# Reading side-chain swaps in a minibinder for a UPF0231 family protein

The target, a UPF0231 family protein from Oceanospirillaceae: MDYRFFYNERQLPCARLSMDHEAFGLWLTDELGADTEQLSRLLQAITSLEQGQQTDFQWQGRDFLLRLTRDDAEVIALVLLQDHSLEELEGEDLEFYDAESFAACGLDDFKELLSEWQEFLLD

The starting binder, 64 residues long: NNDDDDDRRRRRKPYYLRLIVRTIVRMVNFLEEHAPDGRLSPKELKKFLKMYRILVAAIERVAQ

Computed backbone of the complex, before any changes:
């Protein structure tokens, strides 16, 4: 994944991802932000998924749902999930989703993204 | 604190405005492709109504 981390003019941490991963950037910037306690909880959840201690993990923010499995990570804009179960969404035509509203990657790549974000926040 | 909340609202608003525009364009294109005679099948109507619900939800988010 190609990404750029920076502080904006108001000194808030921002992430910009490209190549169909833009929703991860919006999620990092507007949902997770500099919340290092939540970041630590997410990294612990990833370890639990890797070790088989759970099969899935979800975190619903204000605007996006994060969905993790042993193999994959997904960010989905909540406005796309109206009155539908998460299982119904998986059967839908993804052509309704754009890169700012839905992104997916492997769990290993997502773990690396979070680790790089953590390092950025510590600088 | 209030400055951080205002900054998040300012950053969310442009996302939702972009989503509104894209959704309107998708709705228009859908009708031109599927209903030139003014009719939609039940399956097509379901897809159109989903786009409508997304549009309404995005507008509500801008209003917050």
């Amino acid at each position: 994944m190609d990404y750029r981390f920076f502080y904006n003019e108001r000194q808030l941490p921002c992430a910009r991802l490209s190549m169909d991963h833009e929703a991860f950037g919006l999620w990092l910037t507007d949902e997770l932000g500099a919340d290092t306690e939540q970041l630590s909880r997410l990294l612990q959840a990833i370890t639990s998924l890797e070790q088989g201690q759970q099969t899935d993990f979800q975190w619903q923010g204000r605007d996006f749902l994060l969905r993790l499995t042993r193999d994959d990570a997904e960010v989905i804009a909540l406005v796309l999930l109206q009155d539908h179960s998460l299982e119904e969404l998986e059967g839908e035509d993804l052509e309704f989703y754009d890169a700012e509203s839905f992104a997916a990657c492997g769990l290993d790549d997502f773990k690396e993204l979070l680790s790089e974000w953590q390092e950025f926040l510590l600088d | 604190n209030n400055d951080d909340d205002d900054d998040r609202r300012r950053r969310r608003k442009p996302y939702y405005l972009r989503l509104i525009v894209r959704t309107i364009v998708r709705m228009v294109n859908f009708l031109e492709e599927h209903a030139p005679d003014g009719r939609l099948s039940p399956k097509e109507l379901k897809k159109f109504l989903k786009m409508y619900r997304i549009l309404v939800a995005a507008i509500e988010r801008v209003a917050q």

The site on the target combines acidic residues (Asp30, Asp63, Asp98, Glu100), hydrophobic ones (Leu12, Leu26, Phe64, Val79, Leu80, Phe96) and the basic Arg10 and Arg62. The binder meets it with two helices. Helix 1 brings an acidic stretch, a series of arginines and the aromatic Tyr15 and Tyr16, while helix 2 lies along the target's Val79, Leu80 and Phe96.

Every structure and binding outcome here comes from computation, and none has been measured. Each variant is compared with the parent sequence, meaning the best design up to that point.

## Asp3Val

How does predicted affinity change with Asp3Val? It holds steady. Near the start of helix 1, neither aspartate nor valine makes lasting contact with the target, so the swap removes a charge without removing an interaction. The parent sequence stays.

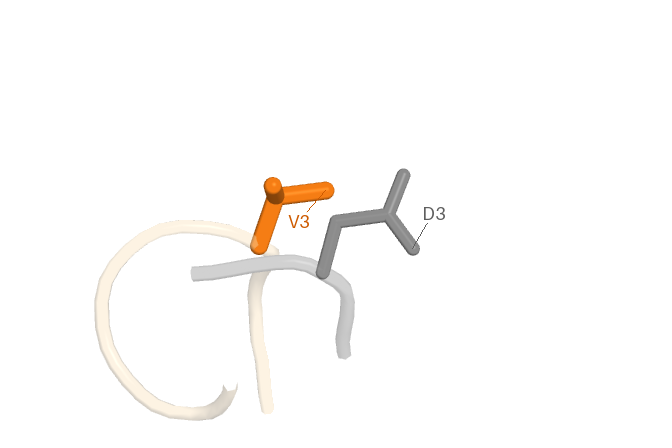
Asp3Val has no target residue close enough to draw; in the close-ups, the old side chain is gray, the new one orange and target residues blue. The close-ups each come from a single predicted structure, whose polar contacts are dashed; the text counts only contacts that most of the models share.

## Asp7Asn

After Asp7Asn, how does the binder compare with the parent sequence? It is predicted to bind comparably. In helix 1, the salt bridge to the target's Arg10 becomes a hydrogen bond, and contact with the target's Leu12 persists. A neutral polar group seems sufficient here, but the swap is not kept.

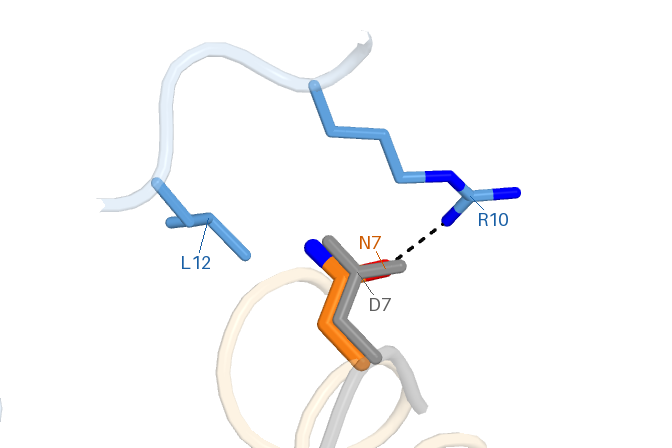
Asp7Asn beside the target's Arg10 and Leu12.

## Arg11His

Does Arg11His weaken or strengthen predicted binding? Neither, and it is set aside. This helix 1 arginine touches the target's Thr29 and forms a salt bridge with Asp30. Histidine only rests against Asp30, but the binder's Arg12 now reaches that residue too, which may compensate.

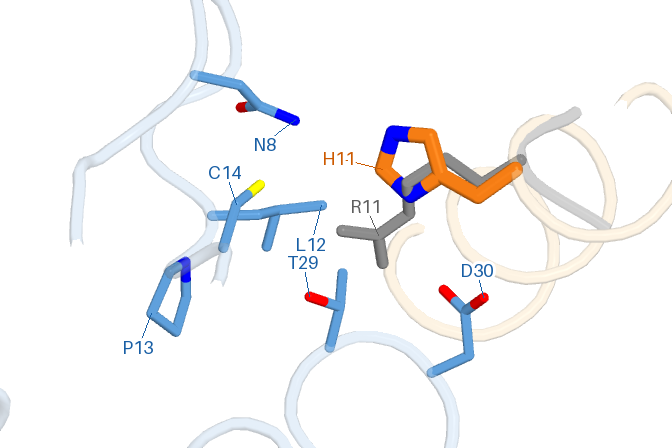
Arg11His with target residues including Thr29 and Asp30.

## Arg9Leu/Tyr15Phe/Arg22Lys

What happens to predicted affinity with Arg9Leu/Tyr15Phe/Arg22Lys? It rises, and this variant becomes the parent sequence.

All three swaps are in helix 1. Position 9 has no lasting target contact either way. Phe15 gives up tyrosine's hydrogen bond to the target's Ser101 but stays nestled against Leu26, Phe64 and Glu100. Lys22 preserves the salt bridges to the target's Asp98 and Glu100, and the binder's Tyr16 gains contact with the target's Val79. A ring without a hydroxyl may suit its partly hydrophobic surroundings, but no single swap can be credited.

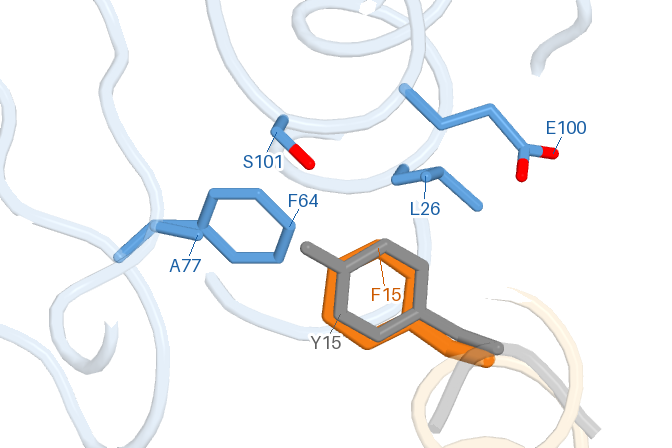
Tyr15Phe among the target's Leu26, Phe64, Ala77, Glu100 and Ser101.

## Arg26Asn

With Arg26Asn, how does binding compare with that of the parent sequence? The prediction is about the same. This helix 1 position trades a salt bridge with the target's Asp98 for a hydrogen bond to the backbone of Phe96, while the binder's Lys47 loses touch with Phe96. The changes may offset each other, and Arg26 stays.

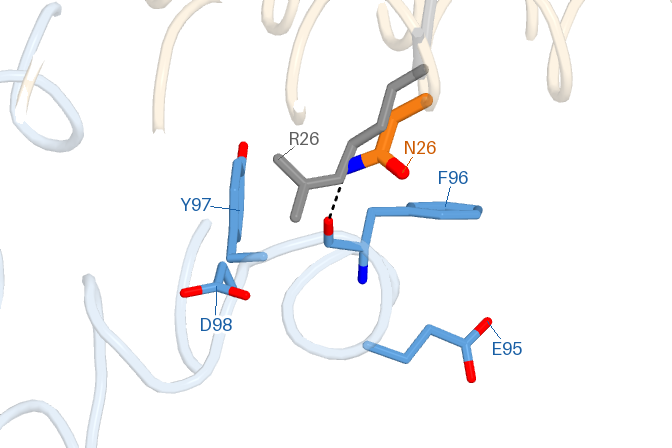
Arg26Asn beside the target's Glu95, Phe96, Tyr97 and Asp98.

## Ala57Ile

Is predicted binding weaker or stronger with Ala57Ile? It is weaker, so alanine stays. Ala57 in helix 2 sits against the target's Val79, and isoleucine reaches Gln82 as well. However, the binder's Tyr16 loses Val79, and its Arg61 loses a hydrogen bond to the backbone of the target's Arg62. The bulkier side chain probably disturbs a close fit that its neighbors rely on.

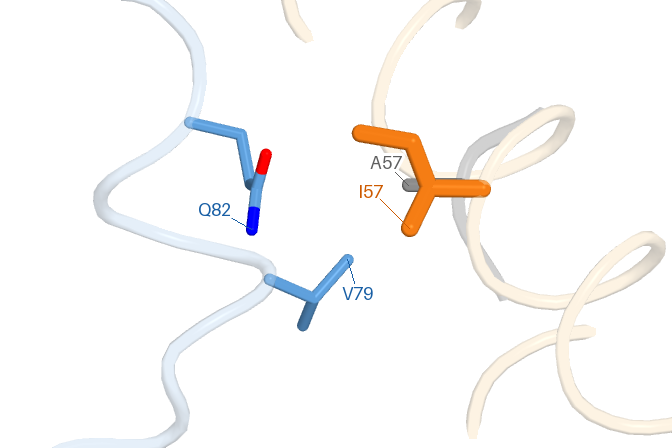
Ala57Ile next to the target's Val79 and Gln82.

## Arg18His

How does predicted affinity respond to Arg18His? It falls, and the swap is dropped. In helix 1, the salt bridge to the target's Glu100 becomes a hydrogen bond. Histidine is shorter and mostly uncharged at neutral pH, so it is likely a poorer partner for this acidic patch. A new contact between the binder's Arg8 and the target's Arg62 does not make up the difference.

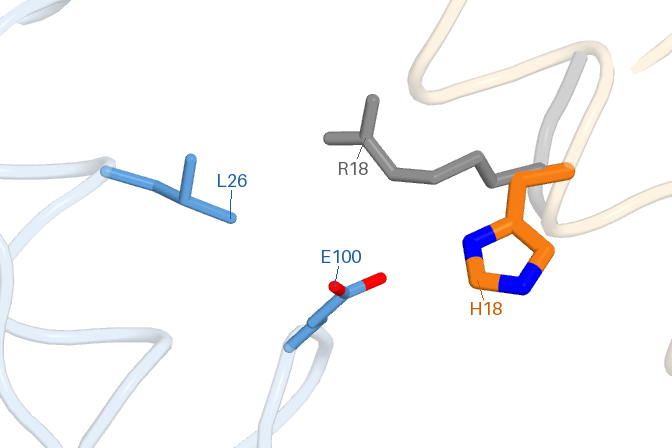
Arg18His near the target's Leu26 and Glu100.

## Asp5Leu

Following Asp5Leu, how does the binder stand against the parent sequence? It is expected to bind about as well, and the parent sequence stays. Leucine, early in helix 1, gives up aspartate's salt bridge with the target's Arg62 and finds no steady partner. The binder's Arg11 also loses its bridge to the target's Asp30. Neither pairing appears essential in this setting.

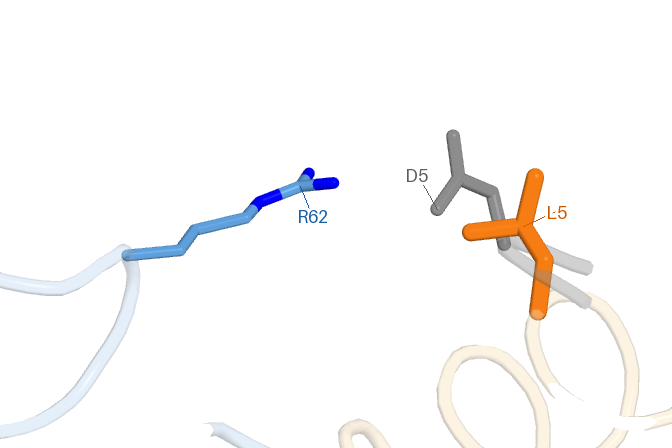
Asp5Leu near the target's Arg62.

## Asp4Glu

Does Asp4Glu weaken or strengthen predicted binding? It strengthens it, and the swap is carried forward. Both side chains lie against the target's Leu12, so the contacts do not explain the gain. Glutamate keeps the charge, adds a methylene group and generally favors helices more than aspartate does, which might help at the start of helix 1.

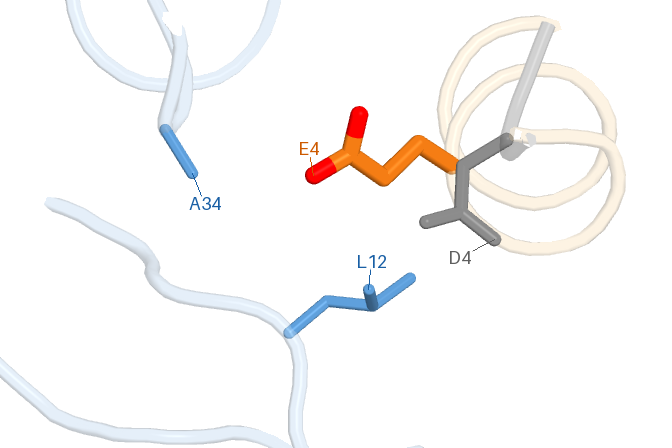
Asp4Glu with the target's Leu12 and Ala34.

## Lys50Ile/Ala57Val/Arg61Asn

What does Lys50Ile/Ala57Val/Arg61Asn do to predicted affinity? It lowers it sharply, and none of these helix 2 swaps is kept.

Position 50 exchanges salt bridges with the target's Asp83 and Asp93 for hydrophobic contact with Leu86, Leu89 and Phe96. Val57 still meets the target's Val79, but the binder's Tyr16 no longer does. Asn61 loses all of arginine's contacts, including the salt bridge to the target's Asp63 and the hydrogen bond to the backbone of Arg62. Crowding at 57 and the loss at 61 are plausible causes, though this variant cannot separate them.

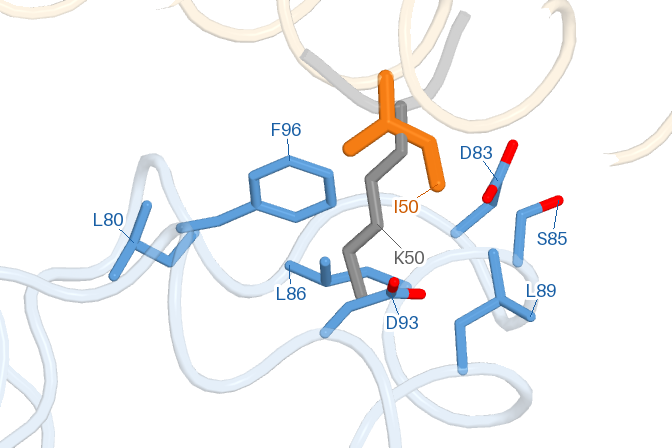
Lys50Ile among target residues including Asp83, Leu86, Leu89, Asp93 and Phe96.

## Asp7Glu/Arg26Lys/Lys50Ile

After Asp7Glu/Arg26Lys/Lys50Ile, how does the binder compare with the parent sequence? Predicted binding is similar, and the swaps are not adopted.

Glu7 preserves contacts with the target's Asn8, Arg10 and Leu12. Lys26 keeps the hydrogen bond to the backbone of the target's Phe96 and adds one to that of Glu95. Ile50 again gives up its salt bridges, this time touching the target's Leu89. Since Lys50Ile is tolerated here, suspicion for the previous drop shifts toward positions 57 and 61.

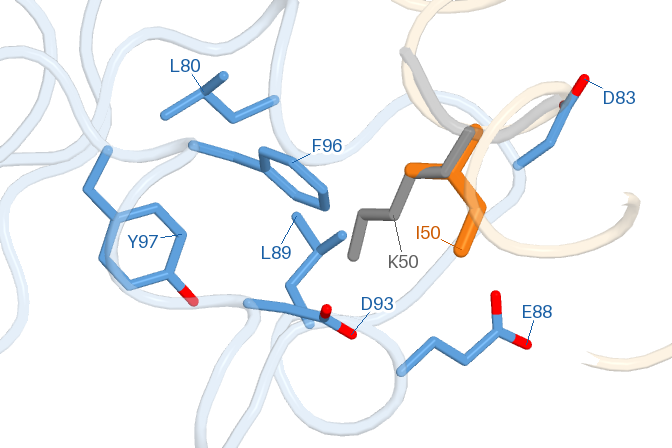
Lys50Ile with target residues including Asp83, Glu88, Leu89 and Asp93.

## Asp3Val

On the current parent sequence, does Asp3Val weaken or strengthen predicted binding? It strengthens it, and Val3 is carried forward.

Like aspartate, valine only grazes the target's Leu12. The new contacts lie elsewhere: the binder's Arg10 forms a salt bridge with the target's Glu9, its Asp7 settles against the target's Arg10, and its Lys50 meets the target's Gln82. The same swap made no clear difference in the starting design, so its effect seems indirect and dependent on the surrounding sequence.

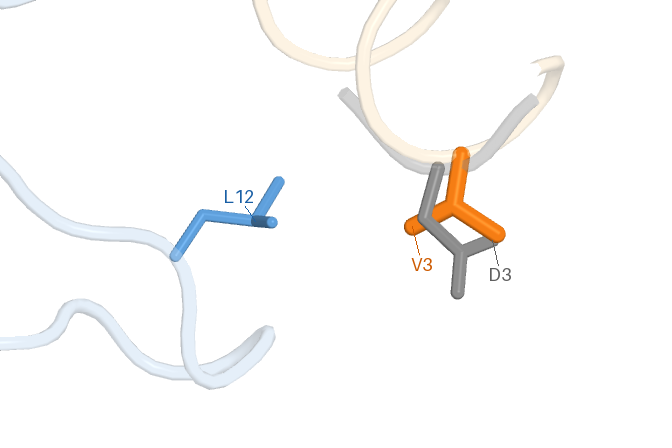
Asp3Val near the target's Leu12.

## Leu19Arg/Arg26Met/Ala57Trp

How does predicted affinity change with Leu19Arg/Arg26Met/Ala57Trp? It falls steeply, and the variant is discarded. The complex is too uncertain for its new contacts to be read.

In the parent sequence, Leu19 of helix 1 lightly brushes the target's Val79, Leu80 and Ser101, Arg26 hydrogen-bonds to the backbone of the target's Phe96, and Ala57 sits against Val79. The swaps put a charge near hydrophobic residues, remove a hydrogen-bonding side chain and add a large ring in a close fit. Any of these could contribute.

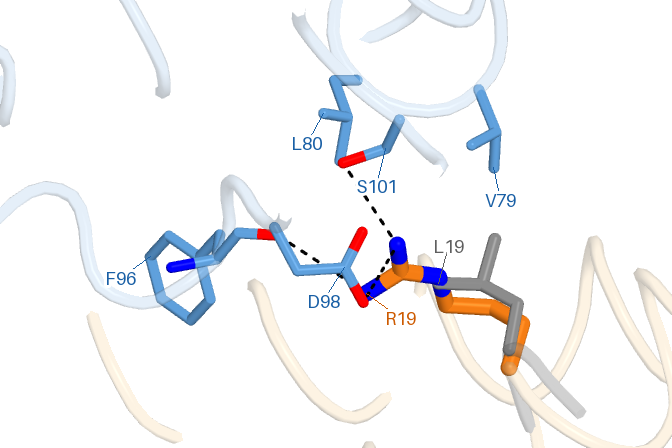
Leu19Arg with the target's Val79, Leu80, Phe96, Asp98 and Ser101.

## Glu4Arg/Arg10Tyr/Tyr16Leu

With Glu4Arg/Arg10Tyr/Tyr16Leu, how does the binder fare against the parent sequence? It is predicted to bind far worse, so the parent sequence stays.

Each swap costs helix 1 something. Arg4 no longer holds against the target's Leu12. Tyr10 loses the salt bridge to the target's Glu9 and merely skims Asn8. Leu16 has neither tyrosine's hydrogen bond to the target's Asp63 nor its contact with Val79. The binder's Asp7 also loses its hydrogen bond to the target's Asn8. With losses so widespread, no one swap can be blamed.

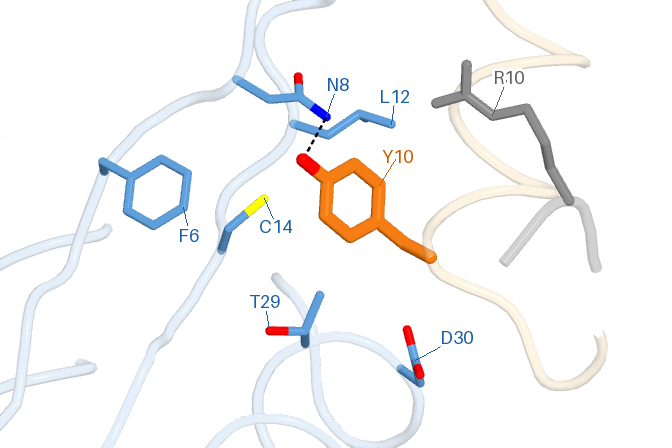
Arg10Tyr, with the old binder laid onto the new pose, near target residues including Asn8, Leu12 and Asp30.

## Phe30His

Does Phe30His make predicted binding weaker or stronger? Neither, and phenylalanine stays. This helix 1 position has no lasting target contact with either ring. A salt bridge appears between the binder's Lys43 and the target's Glu92, without evident benefit.

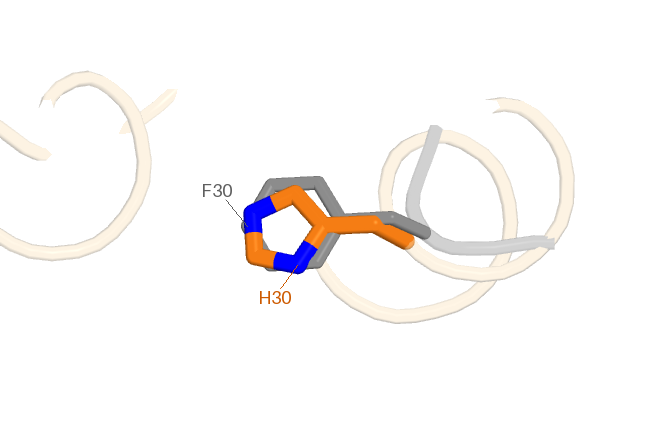
Phe30His, with no target residue close enough to draw.

## Arg8His/Arg26Trp/Ile54Trp

What happens to predicted affinity after Arg8His/Arg26Trp/Ile54Trp? It drops a long way, and the swaps are left behind.

His8 loses arginine's hydrogen bond to the backbone of the target's Asp30, though it gains one to Asp63 and removes a positive charge near Arg62. Trp26 touches the target's Phe96 without bonding to its backbone. In helix 2, Trp54 extends beyond the target's Leu80 to Phe96 and Tyr97. Meanwhile, the binder's Arg12 and Lys50 lose close contact with the target's Asp63 and Gln82, respectively. The large rings may unsettle the fit, but their effects cannot be separated from that of His8.

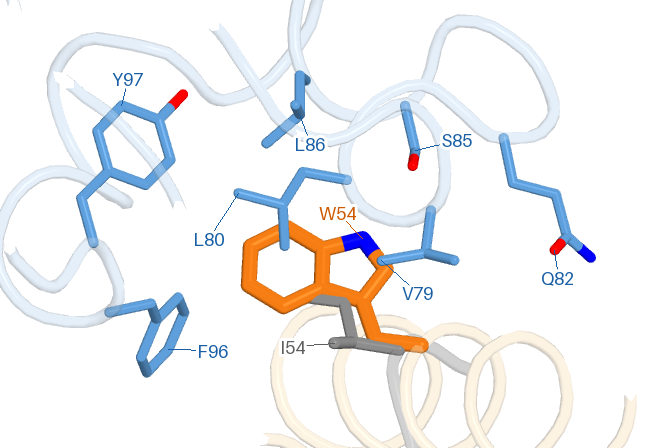
Ile54Trp among target residues including Leu80, Phe96 and Tyr97.

## Arg11His

How does Arg11His compare with the parent sequence as it now stands? It is predicted to bind far worse, and arginine stays.

The salt bridge to the target's Asp30 disappears, and histidine makes only glancing contact with Asn8, Thr29 and Asp30. The binder's Arg10 loses its bridge to the target's Glu9, and its Arg12 moves close to the like-charged target Arg62. When this swap was tolerated in the starting design, both His11 and Arg12 rested against Asp30. The cost may therefore depend on how the neighboring residues adjust.

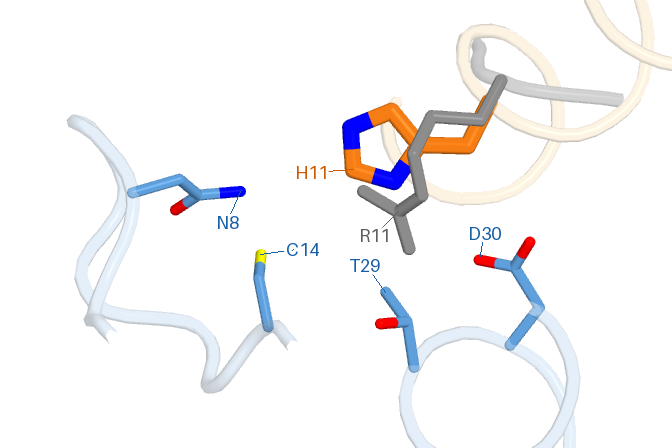
Arg11His with the target's Asn8, Cys14, Thr29 and Asp30.

## Ala58Ser

Does Ala58Ser weaken or strengthen predicted binding? It leaves it about level and is not kept. Both small side chains in helix 2 only brush the target's Val79, so the hydroxyl probably has little to disturb. Elsewhere, the binder's Lys43 pairs with the target's Glu92, while its Lys50 leaves the target's Gln82.

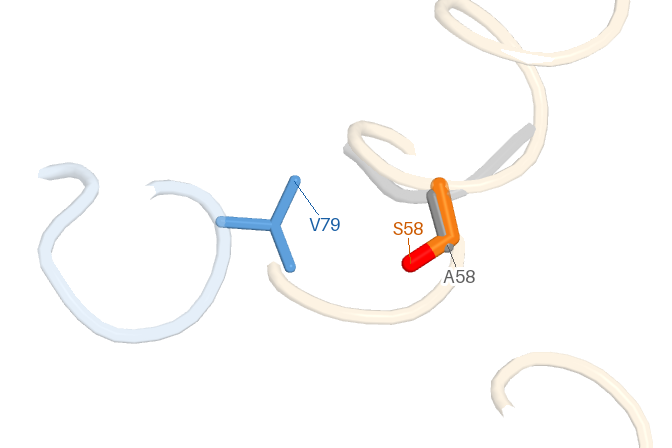
Ala58Ser beside the target's Val79.

## Asp7His/Lys43Arg/Lys47Ile

How does predicted affinity respond to Asp7His/Lys43Arg/Lys47Ile? It falls heavily, and the parent sequence stays.

His7 still lies against the target's Arg10 and Leu12 but loses the salt bridge to Arg10 and the hydrogen bond to Asn8. In helix 2, Arg43 gains a salt bridge with the target's Glu92, while Ile47 gives up one with Glu95 and touches Glu92 and Phe96. The binder's Arg10 also loses its bridge to the target's Glu9. The lost polar contacts may together outweigh the gain, although the earlier tolerance of Asn7 suggests that losing the charge at 7 is not the whole explanation.

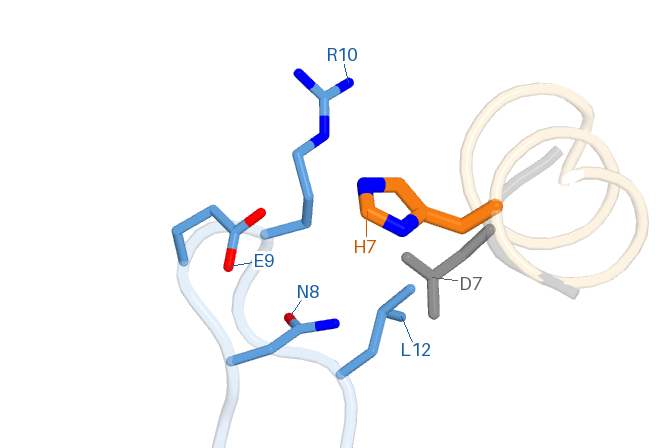
Asp7His with the target's Asn8, Glu9, Arg10 and Leu12.

## The resulting design

The best design carries Asp3Val/Asp4Glu/Arg9Leu/Tyr15Phe/Arg22Lys. It is predicted to bind far better than the starting design, with a confidently modelled interface.

Its sequence: NNVEDDDRLRRRKPFYLRLIVKTIVRMVNFLEEHAPDGRLSPKELKKFLKMYRILVAAIERVAQ

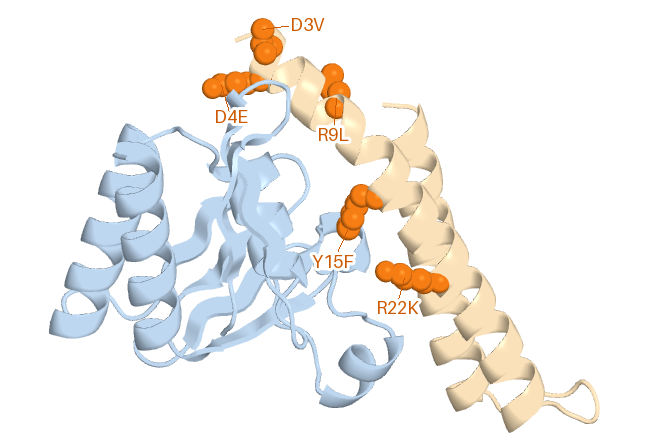
The whole final complex, with the target pale blue, the binder pale orange and the side chains that differ from the start as orange spheres.

## What this target wants from a binder

The predictions favor long, positive side chains along helix 1, facing the target's acids. The binder's Arg11 pairs with the target's Asp30, Arg12 with Asp63, Arg18 with Glu100, and Lys22 with Asp98 and Glu100. The clearest evidence is at positions 18 and 11, where histidine alone lowers predicted affinity, although at 11 this depends on the background.

Among these charges, the favored design holds two aromatic rings: Phe15 against the target's Leu26 and Phe64, and Tyr16 against the target's Val79 and Asp63. At the start of the helix, the predictions favor Glu4 beside the target's Leu12 and, in the later background, Val3. Position 7 accepts aspartate, asparagine or glutamate opposite the target's Arg10. Position 26 accepts arginine, lysine or asparagine, each able to hydrogen-bond to the backbone of the target's Phe96.

On helix 2, the predictions favor a close fit, with Ala57 against the target's Val79, Ile54 against Leu80, Met51 and Lys47 against Phe96, and Arg61 reaching Asp63. Every variant that enlarges position 57 is predicted to bind worse, though only isoleucine is tested alone. Tryptophan at 26 or 54 and the replacement of Tyr16, Lys47 or Arg61 also call for caution, with the caveat that each appears only alongside other swaps. Overall, the predictions favor keeping the charge pairs of helix 1 and avoiding added bulk where helix 2 already fits.